Biochemist: The target is a DUF982 domain-containing protein: MADKRFATPLYVADGPRMIREIACLEDAIDFLETLREPVNGTVHDTALKACYRAASGLLAIEHGRRAFESFAMMSRLLEDVPPQPWKIPQEAGAGGGAAA
The starting nanobody, numbered sequentially along its chain, is: QVQLVESGGGLVQAGGSLRLSCAASGRTSSITSIGWFRQAPGKEREIVGAIGWKIDVEYYADSVRGRVTISRDYAQNTVYLQMNSLKPEDTAVYYCAARTKGRSGSILSPGGYAYWGQGTQVTVSS

Predicted starting complex, target first:
């Protein structure tokens, strides 16, 4: 299941100063299910359904990615981060930066 | 806080069927999804499947796909696991668990679930 990775990760705002990397369907489901303030209810639910169906092999992984991306864009959460991850933590917690 | 109670476990012959129940109480409005896990002797807990609490979503592990169905009775705050075509390797303690708002973690991992039932034994004889 952890191998349900996106071809290219997405980056979303997680609070006023944090950016979270969404690299797989599990990350997308986790973000969607743990939001403290629901936003864009219908679009949120549509994205969650697509991600679950993709995780179950009923849709392509990239279909789930597109649905999540649409939710994030319409909710103004999507960050346009270039593929230079030095600004974005690669690992949650721990503080140990890895040299690329 | 959420309390979960499993029931419906027992002894069944291979090829048979069994239906487990998970009754939820307490702050059930905080629940985002319910997962069913199982743990065979000497093994780690593994996901069987998951179902959304309010949203119509479901997931099934490859090892049980096509043989199990998870359903929910919203009026009774109860989730069911219907297992068919049971095999001896399905013998395990089965747990229901709840994911809640504000807790981060994978739907596939025990660590993503904040609340757990006590478990119900399922034994499949050959």
């Amino acid at each position: 299941m952890a191998d349900k990775r996106f071809a290219t990760p997405l980056y979303v705002a997680d609070g006023p100063r944090m950016i979270r990397e969404i690299a797989c369907l599990e990350d997308a489901i986790d973000f969607l299910e743990t939001l403290r303030e629901p936003v864009n209810g219908t679009v949120h639910d549509t994205a969650l359904k697509a991600c679950y169906r993709a995780a179950s092999g009923l849709l392509a992984i990239e279909h789930g990615r597109r649905a999540f991306e649409s939710f994030a864009m319409m909710s103004r959460l999507l960050e346009d981060v270039p593929p230079q991850p030095w600004k974005i933590p690669q690992e949650a917690g721990a503080g140990g930066g890895a040299a690329a | 806080q959420v309390q979960l109670v499993e029931s419906g476990g027992g002894l069944v012959q291979a090829g048979g069927s069994l239906r487990l129940s998970c009754a939820a109480s307490g702050r059930t409005s905080s629940i985002t999804s319910i997962g069913w896990f199982r743990q065979a002797p000497g093994k780690e807990r593994e996901i069987v499947g998951a179902i959304g609490w309010k949203i119509d979503v479901e997931y099934y592990a490859d090892s049980v796909r096509g043989r199990v169905t998870i359903s929910r009775d919203y009026a009774q705050n109860t989730v069911y696991l219907q297992m068919n075509s049971l095999k001896p390797e399905d013998t395990a303690v089965y747990y229901c668990a709840a994911r809640t708002k504000g807790r981060s973690g994978s739907i596939l991992s025990p660590g993503g679930y904040a609340y757990w039932g006590q478990g119900t034994q399922v034994t499949v004889s050959s």

Structural biologist: Every structure and binding effect here is predicted by computation rather than measured.

Biochemist: After G105N and I107V in CDR3, does the binder attach better?

Structural biologist: No, it is predicted to attach less well. Originally, the Gly105 backbone hydrogen-bonds to target Asp30, and Ile107 packs against target Ile29 and Tyr52. The variant has no reliable pose, so I cannot say which contact suffers. The starting design remains the current lead.

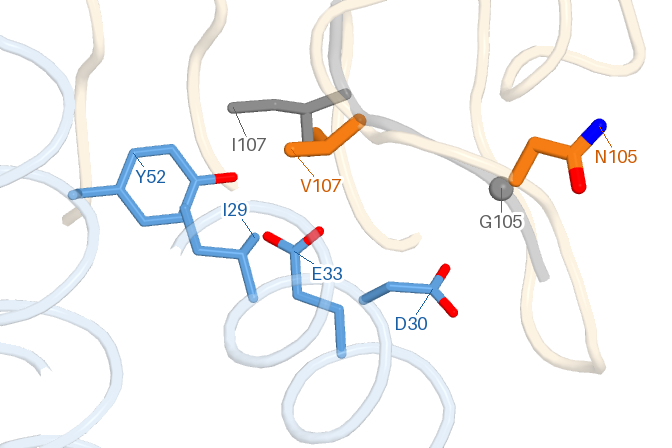
Binder mutations I107V and G105N near target Ile29, Asp30, Glu33 and Tyr52, with old side chains gray, new ones orange and target residues blue. Here and below, any dashes link polar atoms that lie close in one sampled model; some don't hold up in repeat predictions, and the text doesn't count them.

Biochemist: Are G52A in CDR2 and L108F in CDR3 a help or a hindrance?

Structural biologist: A predicted help, and both carry forward. Ala52 rests against target Tyr52, where glycine had no steady contact. Leu108 lay against target Met1 and Glu26; the broader phenylalanine covers Lys4, Glu26 and Ala55. Binder Tyr60 gains a backbone hydrogen bond to target Ser56, although contacts with target Leu48 and Thr34 lapse. Added nonpolar packing probably helps, but the mutations are not separated.

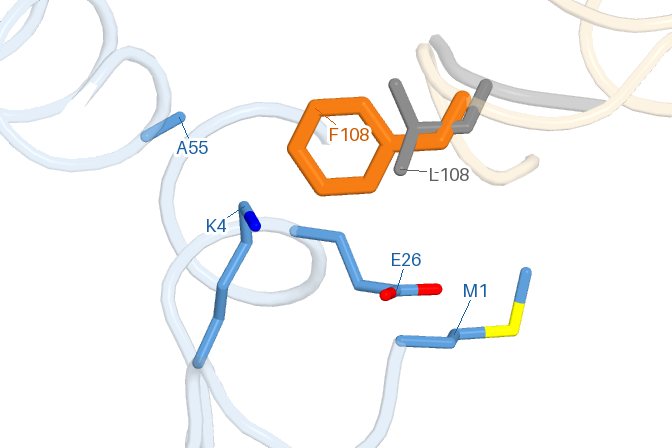
Binder L108F with target Met1, Lys4, Glu26 and Ala55.

Biochemist: What's the verdict on I55N and V57I in CDR2, with I107F?

Structural biologist: Unfavorable, with much weaker predicted binding and no trustworthy pose. In the current lead, Ile55 sits against target Asp45, Leu48 and Lys49, Val57 against Lys49 and Tyr52, and Ile107 against Ile29 and Tyr52. Polar asparagine may suit that helical surface poorly, or phenylalanine may fit badly. We keep none.

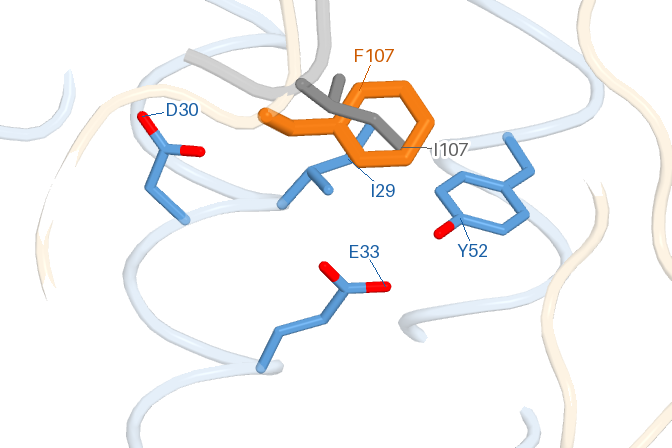
Binder I107F with target Ile29, Asp30, Glu33 and Tyr52.

Biochemist: Would Y59F in CDR2, with S104A and S106M in CDR3, mature affinity?

Structural biologist: No, predicted affinity erodes sharply, so the current lead stands. Phe59 keeps the tyrosine's packing on target Tyr52, Ala55 and Ser56. But Ser104 and Ser106 donated hydrogen bonds to target Asp30 and Glu26, which alanine and methionine side chains cannot do. Those losses are plausible causes, despite a new bond from the binder's Ile107 backbone to Glu26.

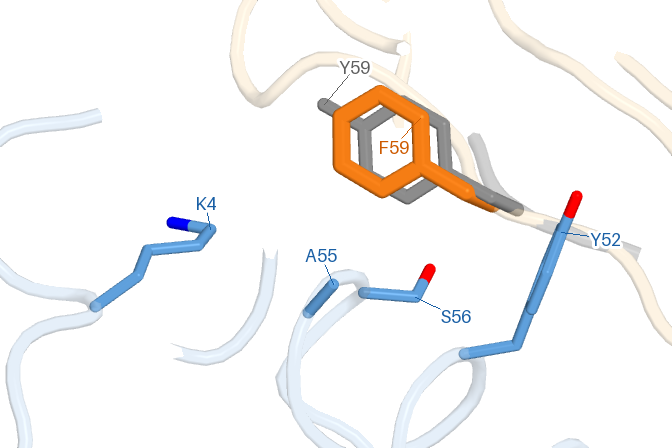
Binder Y59F with target Lys4, Tyr52, Ala55 and Ser56.

Biochemist: What would you anticipate from I55L with R99S in CDR3?

Structural biologist: A decline in predicted binding, so neither stays. Leu55 touches the same target residues as isoleucine. Serine, however, gives up Arg99's salt bridges to target Asp30 and Glu33, and binder Ser104 and Gly105 also release Asp30. Binder Arg103 now pairs with Asp30 and Ser33 bonds to target Tyr52, apparently without compensating.

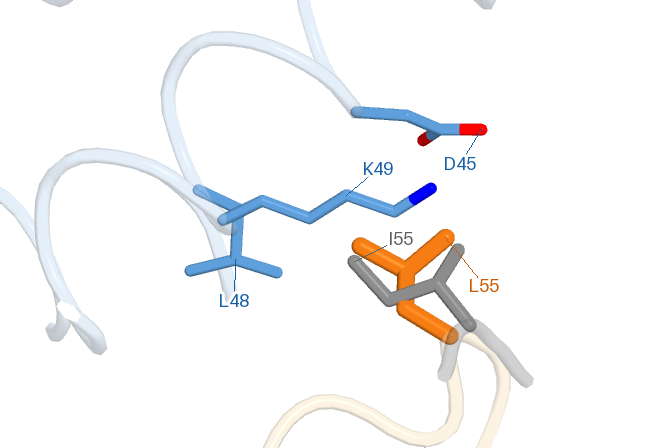
Binder I55L with target Asp45, Leu48 and Lys49.

Biochemist: Does the binder attach better with A52L, V57D and, in CDR3, K101Y?

Structural biologist: No, far less well in the prediction, and we drop all three. Ala52 and Val57 both lay against target Tyr52, while Lys101 only grazed target Glu33. Crowding at binder position 52 or burying a charge at 57 could be costly, but without a dependable pose that is conjecture.

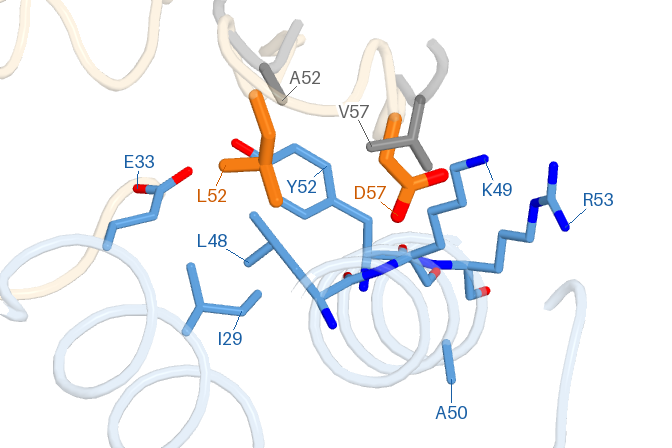
Binder V57D and A52L, laid onto the earlier design's pose, with target Ile29, Glu33, Leu48, Lys49, Ala50, Tyr52 and Arg53.

Biochemist: Do V57I, I107F and F108K help or hinder?

Structural biologist: They hinder predicted binding, leaving the current lead unchanged. Ile57 extends valine's contacts to target Arg53, but Phe107 trades target Tyr52 for Glu26. Lys108 forms a salt bridge with Glu26 while abandoning target Lys4 and Ala55, and binder Tyr60 loses its hydrogen bond. The charge pair seems a poor exchange for the ring's packing.

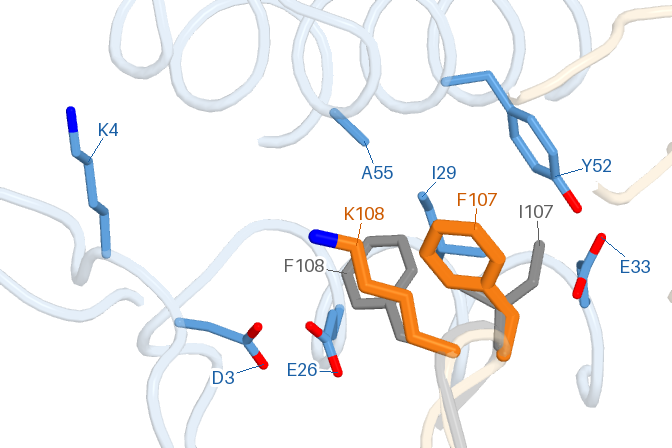
Binder I107F and F108K with target Asp3, Lys4, Glu26, Ile29, Glu33, Tyr52 and Ala55.

Biochemist: And the verdict on T32L in CDR1, V57I, and G102E in CDR3?

Structural biologist: Favorable: predicted binding improves, and this becomes the current lead. Leu32 leans on target Glu33, as threonine did. Ile57, one carbon larger than valine, keeps target Lys49 and Tyr52 and adds Arg53. Glu102 makes no steady contact where glycine brushed target Thr34, and binder Arg65 loses its bond to the target's Ser56 backbone. Ile57's reach may contribute, though it is not isolated.

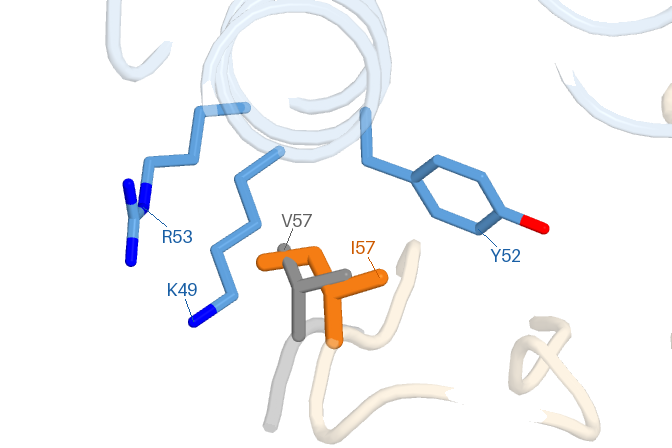
Binder V57I with target Lys49, Tyr52 and Arg53.

Biochemist: Is Y59V with G105D an affinity-maturing change?

Structural biologist: No, predicted affinity falls steeply, and we keep neither. Val59 still meets target Tyr52, Ala55 and Ser56, though with a smaller side chain. Asp105 loses glycine's backbone hydrogen bond to target Asp30 and brings a like charge near it, so repulsion is a reasonable suspect. Binder Arg65 regaining its bond does not rescue the design.

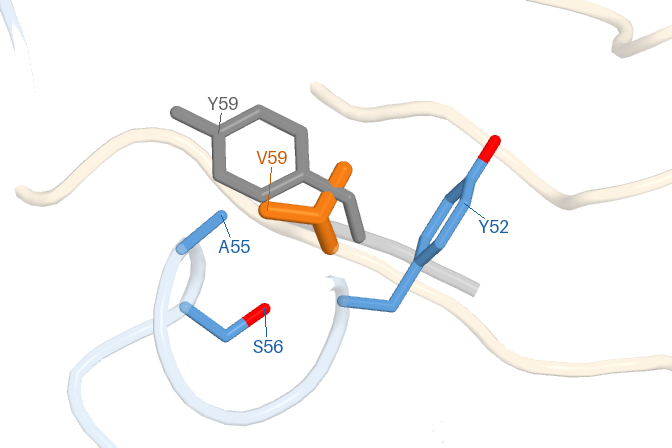
Binder Y59V with target Tyr52, Ala55 and Ser56.

Biochemist: What would you expect from K54Q in CDR2 and G112A in CDR3?

Structural biologist: An improvement in predicted binding, and both join the current lead. Lys54 had no steady partner, whereas glutamine's amide hydrogen-bonds to the backbone of target Glu33. Binder position 112 makes no lasting contact either way. The new bond is the visible explanation, though alanine could also steady the loop.

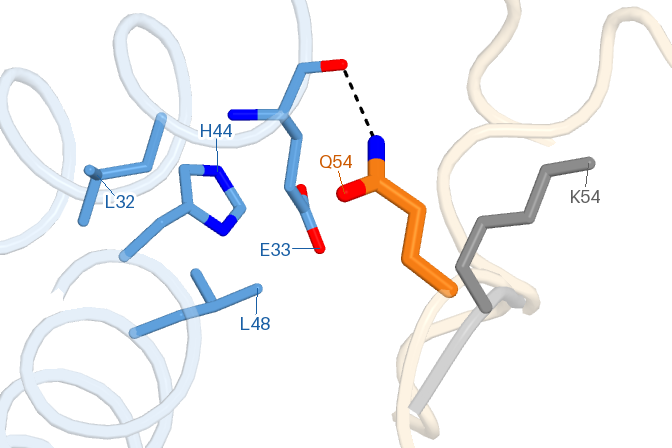
Binder K54Q with target Leu32, Glu33, His44 and Leu48.

Biochemist: With E58P in CDR2 and F108R, does it attach better?

Structural biologist: No, it is predicted to attach far less well, so both go. Binder position 58 only skims target Tyr52 and Ser56 before and after, though proline may strain the backbone. Phe108 spans target Met1, Lys4, Glu26 and Ala55; arginine keeps only Glu26, adding a salt bridge. Binder Ser106 bonds to Glu26, but Ile107 leaves target Ile29. Again, charge appears not to replace packing.

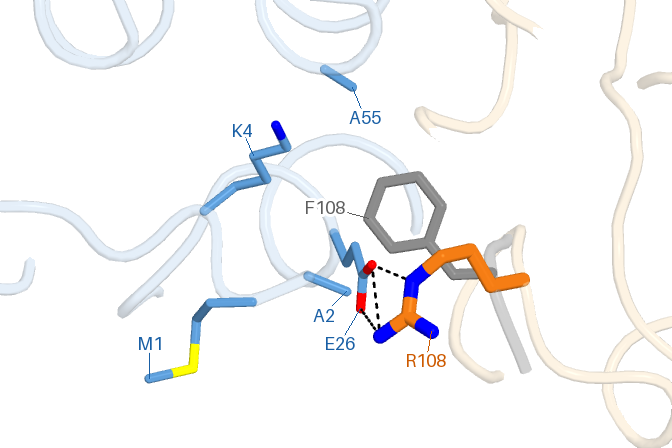
Binder F108R with target Met1, Ala2, Lys4, Glu26 and Ala55.

Biochemist: L32W and A52L: help or hindrance?

Structural biologist: A major predicted hindrance, and neither is retained. Trp32 hardly reaches target Glu33, which leucine packed against. Leu52 still contacts target Tyr52, but the pose shifts: binder Ile55 loses target Leu48 and Lys49, and Ile57 swaps Arg53 for Leu48. The extra bulk probably displaces the binder, outweighing new contacts such as its Asp62 salt bridge to target Lys4.

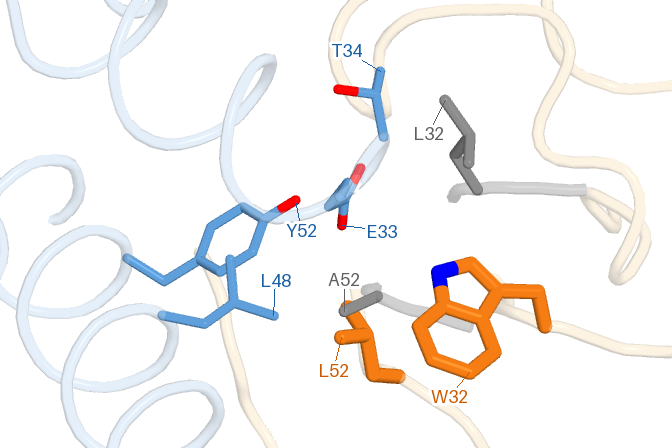
Binder A52L and L32W with target Glu33, Thr34, Leu48 and Tyr52.

Biochemist: What's your verdict on Q54A and F108S?

Structural biologist: Unfavorable, with weaker predicted binding; the current lead holds. Alanine removes glutamine's bond to the target's Glu33 backbone. Ser108 keeps target Met1 and hydrogen-bonds to Glu26, as does the binder's Ile107 backbone, but target Lys4 and Ala55 are uncovered. Either loss could account for the decline.

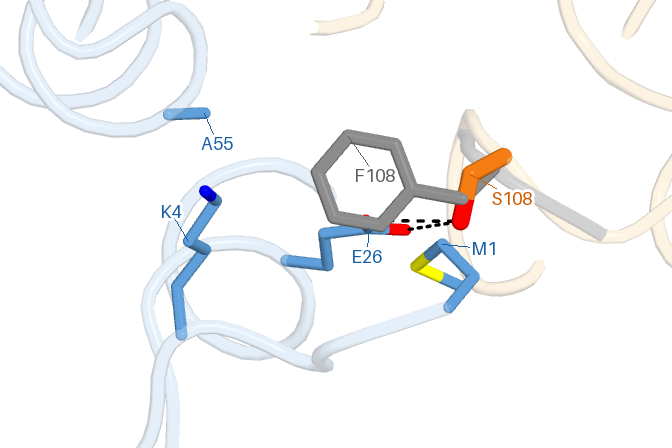
Binder F108S with target Met1, Lys4, Glu26 and Ala55.

Biochemist: Would L32R and S33W in CDR1, plus A52N, mature affinity?

Structural biologist: No, predicted affinity erodes badly, and all are discarded. Arg32 loses leucine's contact with target Glu33, despite their opposite charges. Trp33 presses on target Tyr52, which serine only brushed, while Asn52 loses alanine's hold there. The binder shifts, its Asp56 pairing with target Lys49 as Ile55 leaves Leu48 and Lys49. Crowding around the target's tyrosine may be responsible.

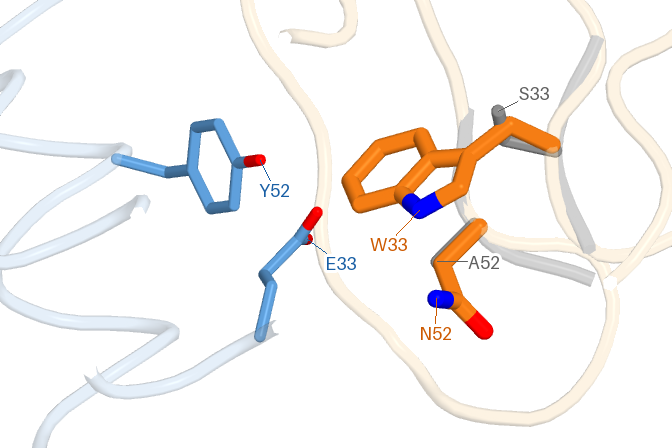
Binder S33W and A52N, with the old binder laid onto the new pose, near target Glu33 and Tyr52.

Biochemist: What outcome would you anticipate for I57Y and F108H?

Structural biologist: A large decline in predicted binding, so we take neither. Tyr57 keeps target Tyr52 and bonds to Ser56, but gives up Lys49 and Arg53. The more polar His108 loses phenylalanine's packing and merely grazes target Ser56. The pose moves, and although binder Arg99 now bonds to target Tyr52, binder Ala52 and Tyr59 leave it. Rings alone apparently do not ensure a fit.

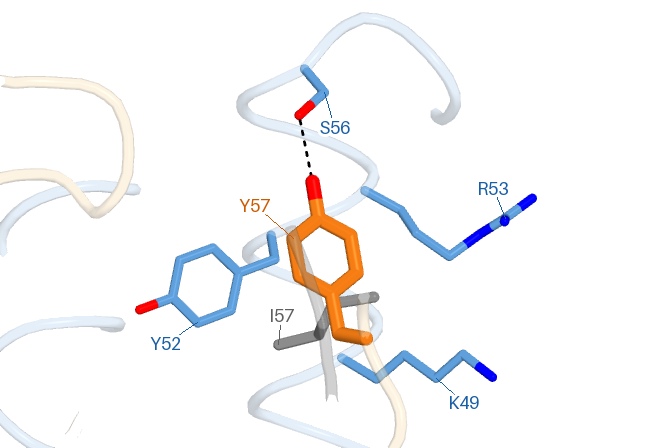
Binder I57Y with target Lys49, Tyr52, Arg53 and Ser56.

Biochemist: Does the binder attach better after I107F and F108Y?

Structural biologist: No, much less well by prediction, and the current lead stays. Phe107 retains isoleucine's partners, target Ile29 and Tyr52, but Tyr108 keeps only Glu26, and binder Arg99 loses its salt bridge to target Asp30. The added hydroxyl, the bulkier neighbor or both may disturb the loop.

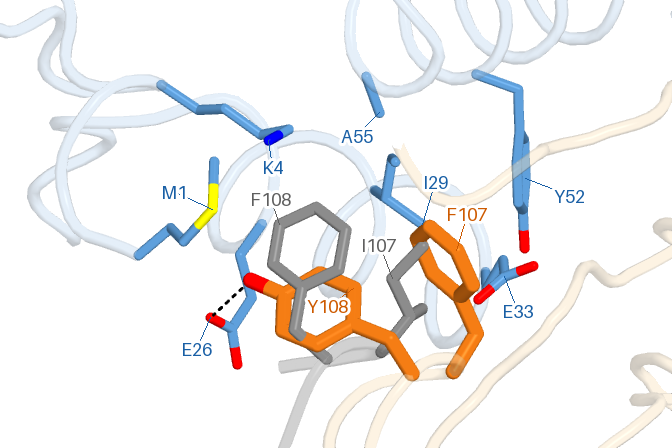
Binder F108Y and I107F with target Met1, Lys4, Glu26, Ile29, Glu33, Tyr52 and Ala55.

Biochemist: Which design is best overall?

Structural biologist: The current lead, carrying T32L, G52A, K54Q, V57I, G102E, L108F and G112A. Its predicted binding is far better than the starting design's, and its interface is confidently modelled: QVQLVESGGGLVQAGGSLRLSCAASGRTSSILSIGWFRQAPGKEREIVGAIAWQIDIEYYADSVRGRVTISRDYAQNTVYLQMNSLKPEDTAVYYCAARTKERSGSIFSPGAYAYWGQGTQVTVSS

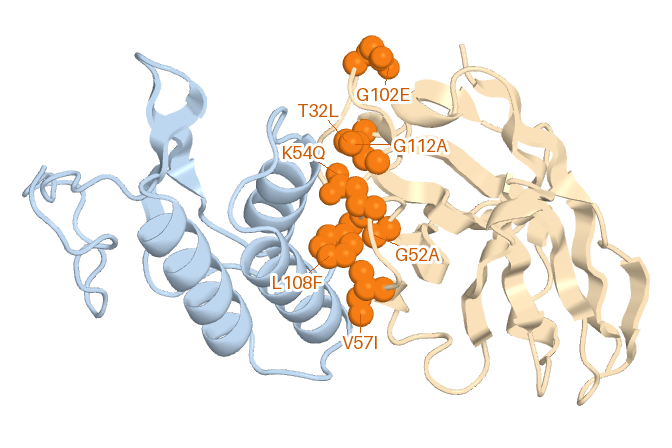
The whole final complex, with the target pale blue, the binder pale orange and side chains that differ from the start as orange spheres.

Biochemist: So what does this target want from a binder?

Structural biologist: The predictions favor close nonpolar packing around target Tyr52, from a small Ala52, branched Ile57 and Ile107, and aromatic Tyr59. Binder Ile55 covers target Asp45, Leu48 and Lys49, while Phe108 spans target Met1, Lys4, Glu26 and Ala55.

On the target's acidic helix, they favor binder Arg99 bridging Asp30 and Glu33, with Ser104 and the Gly105 backbone donating hydrogen bonds to Asp30. Binder Ser106 sits against target Glu26, Leu32 rests on target Glu33, and Gln54 bonds to that residue's backbone.

They disfavor added bulk at binder positions 52 and 107, charged or more polar replacements for Phe108, and stripping Asp30 of its partners. Every trial combines mutations, so these preferences for individual positions remain inferences.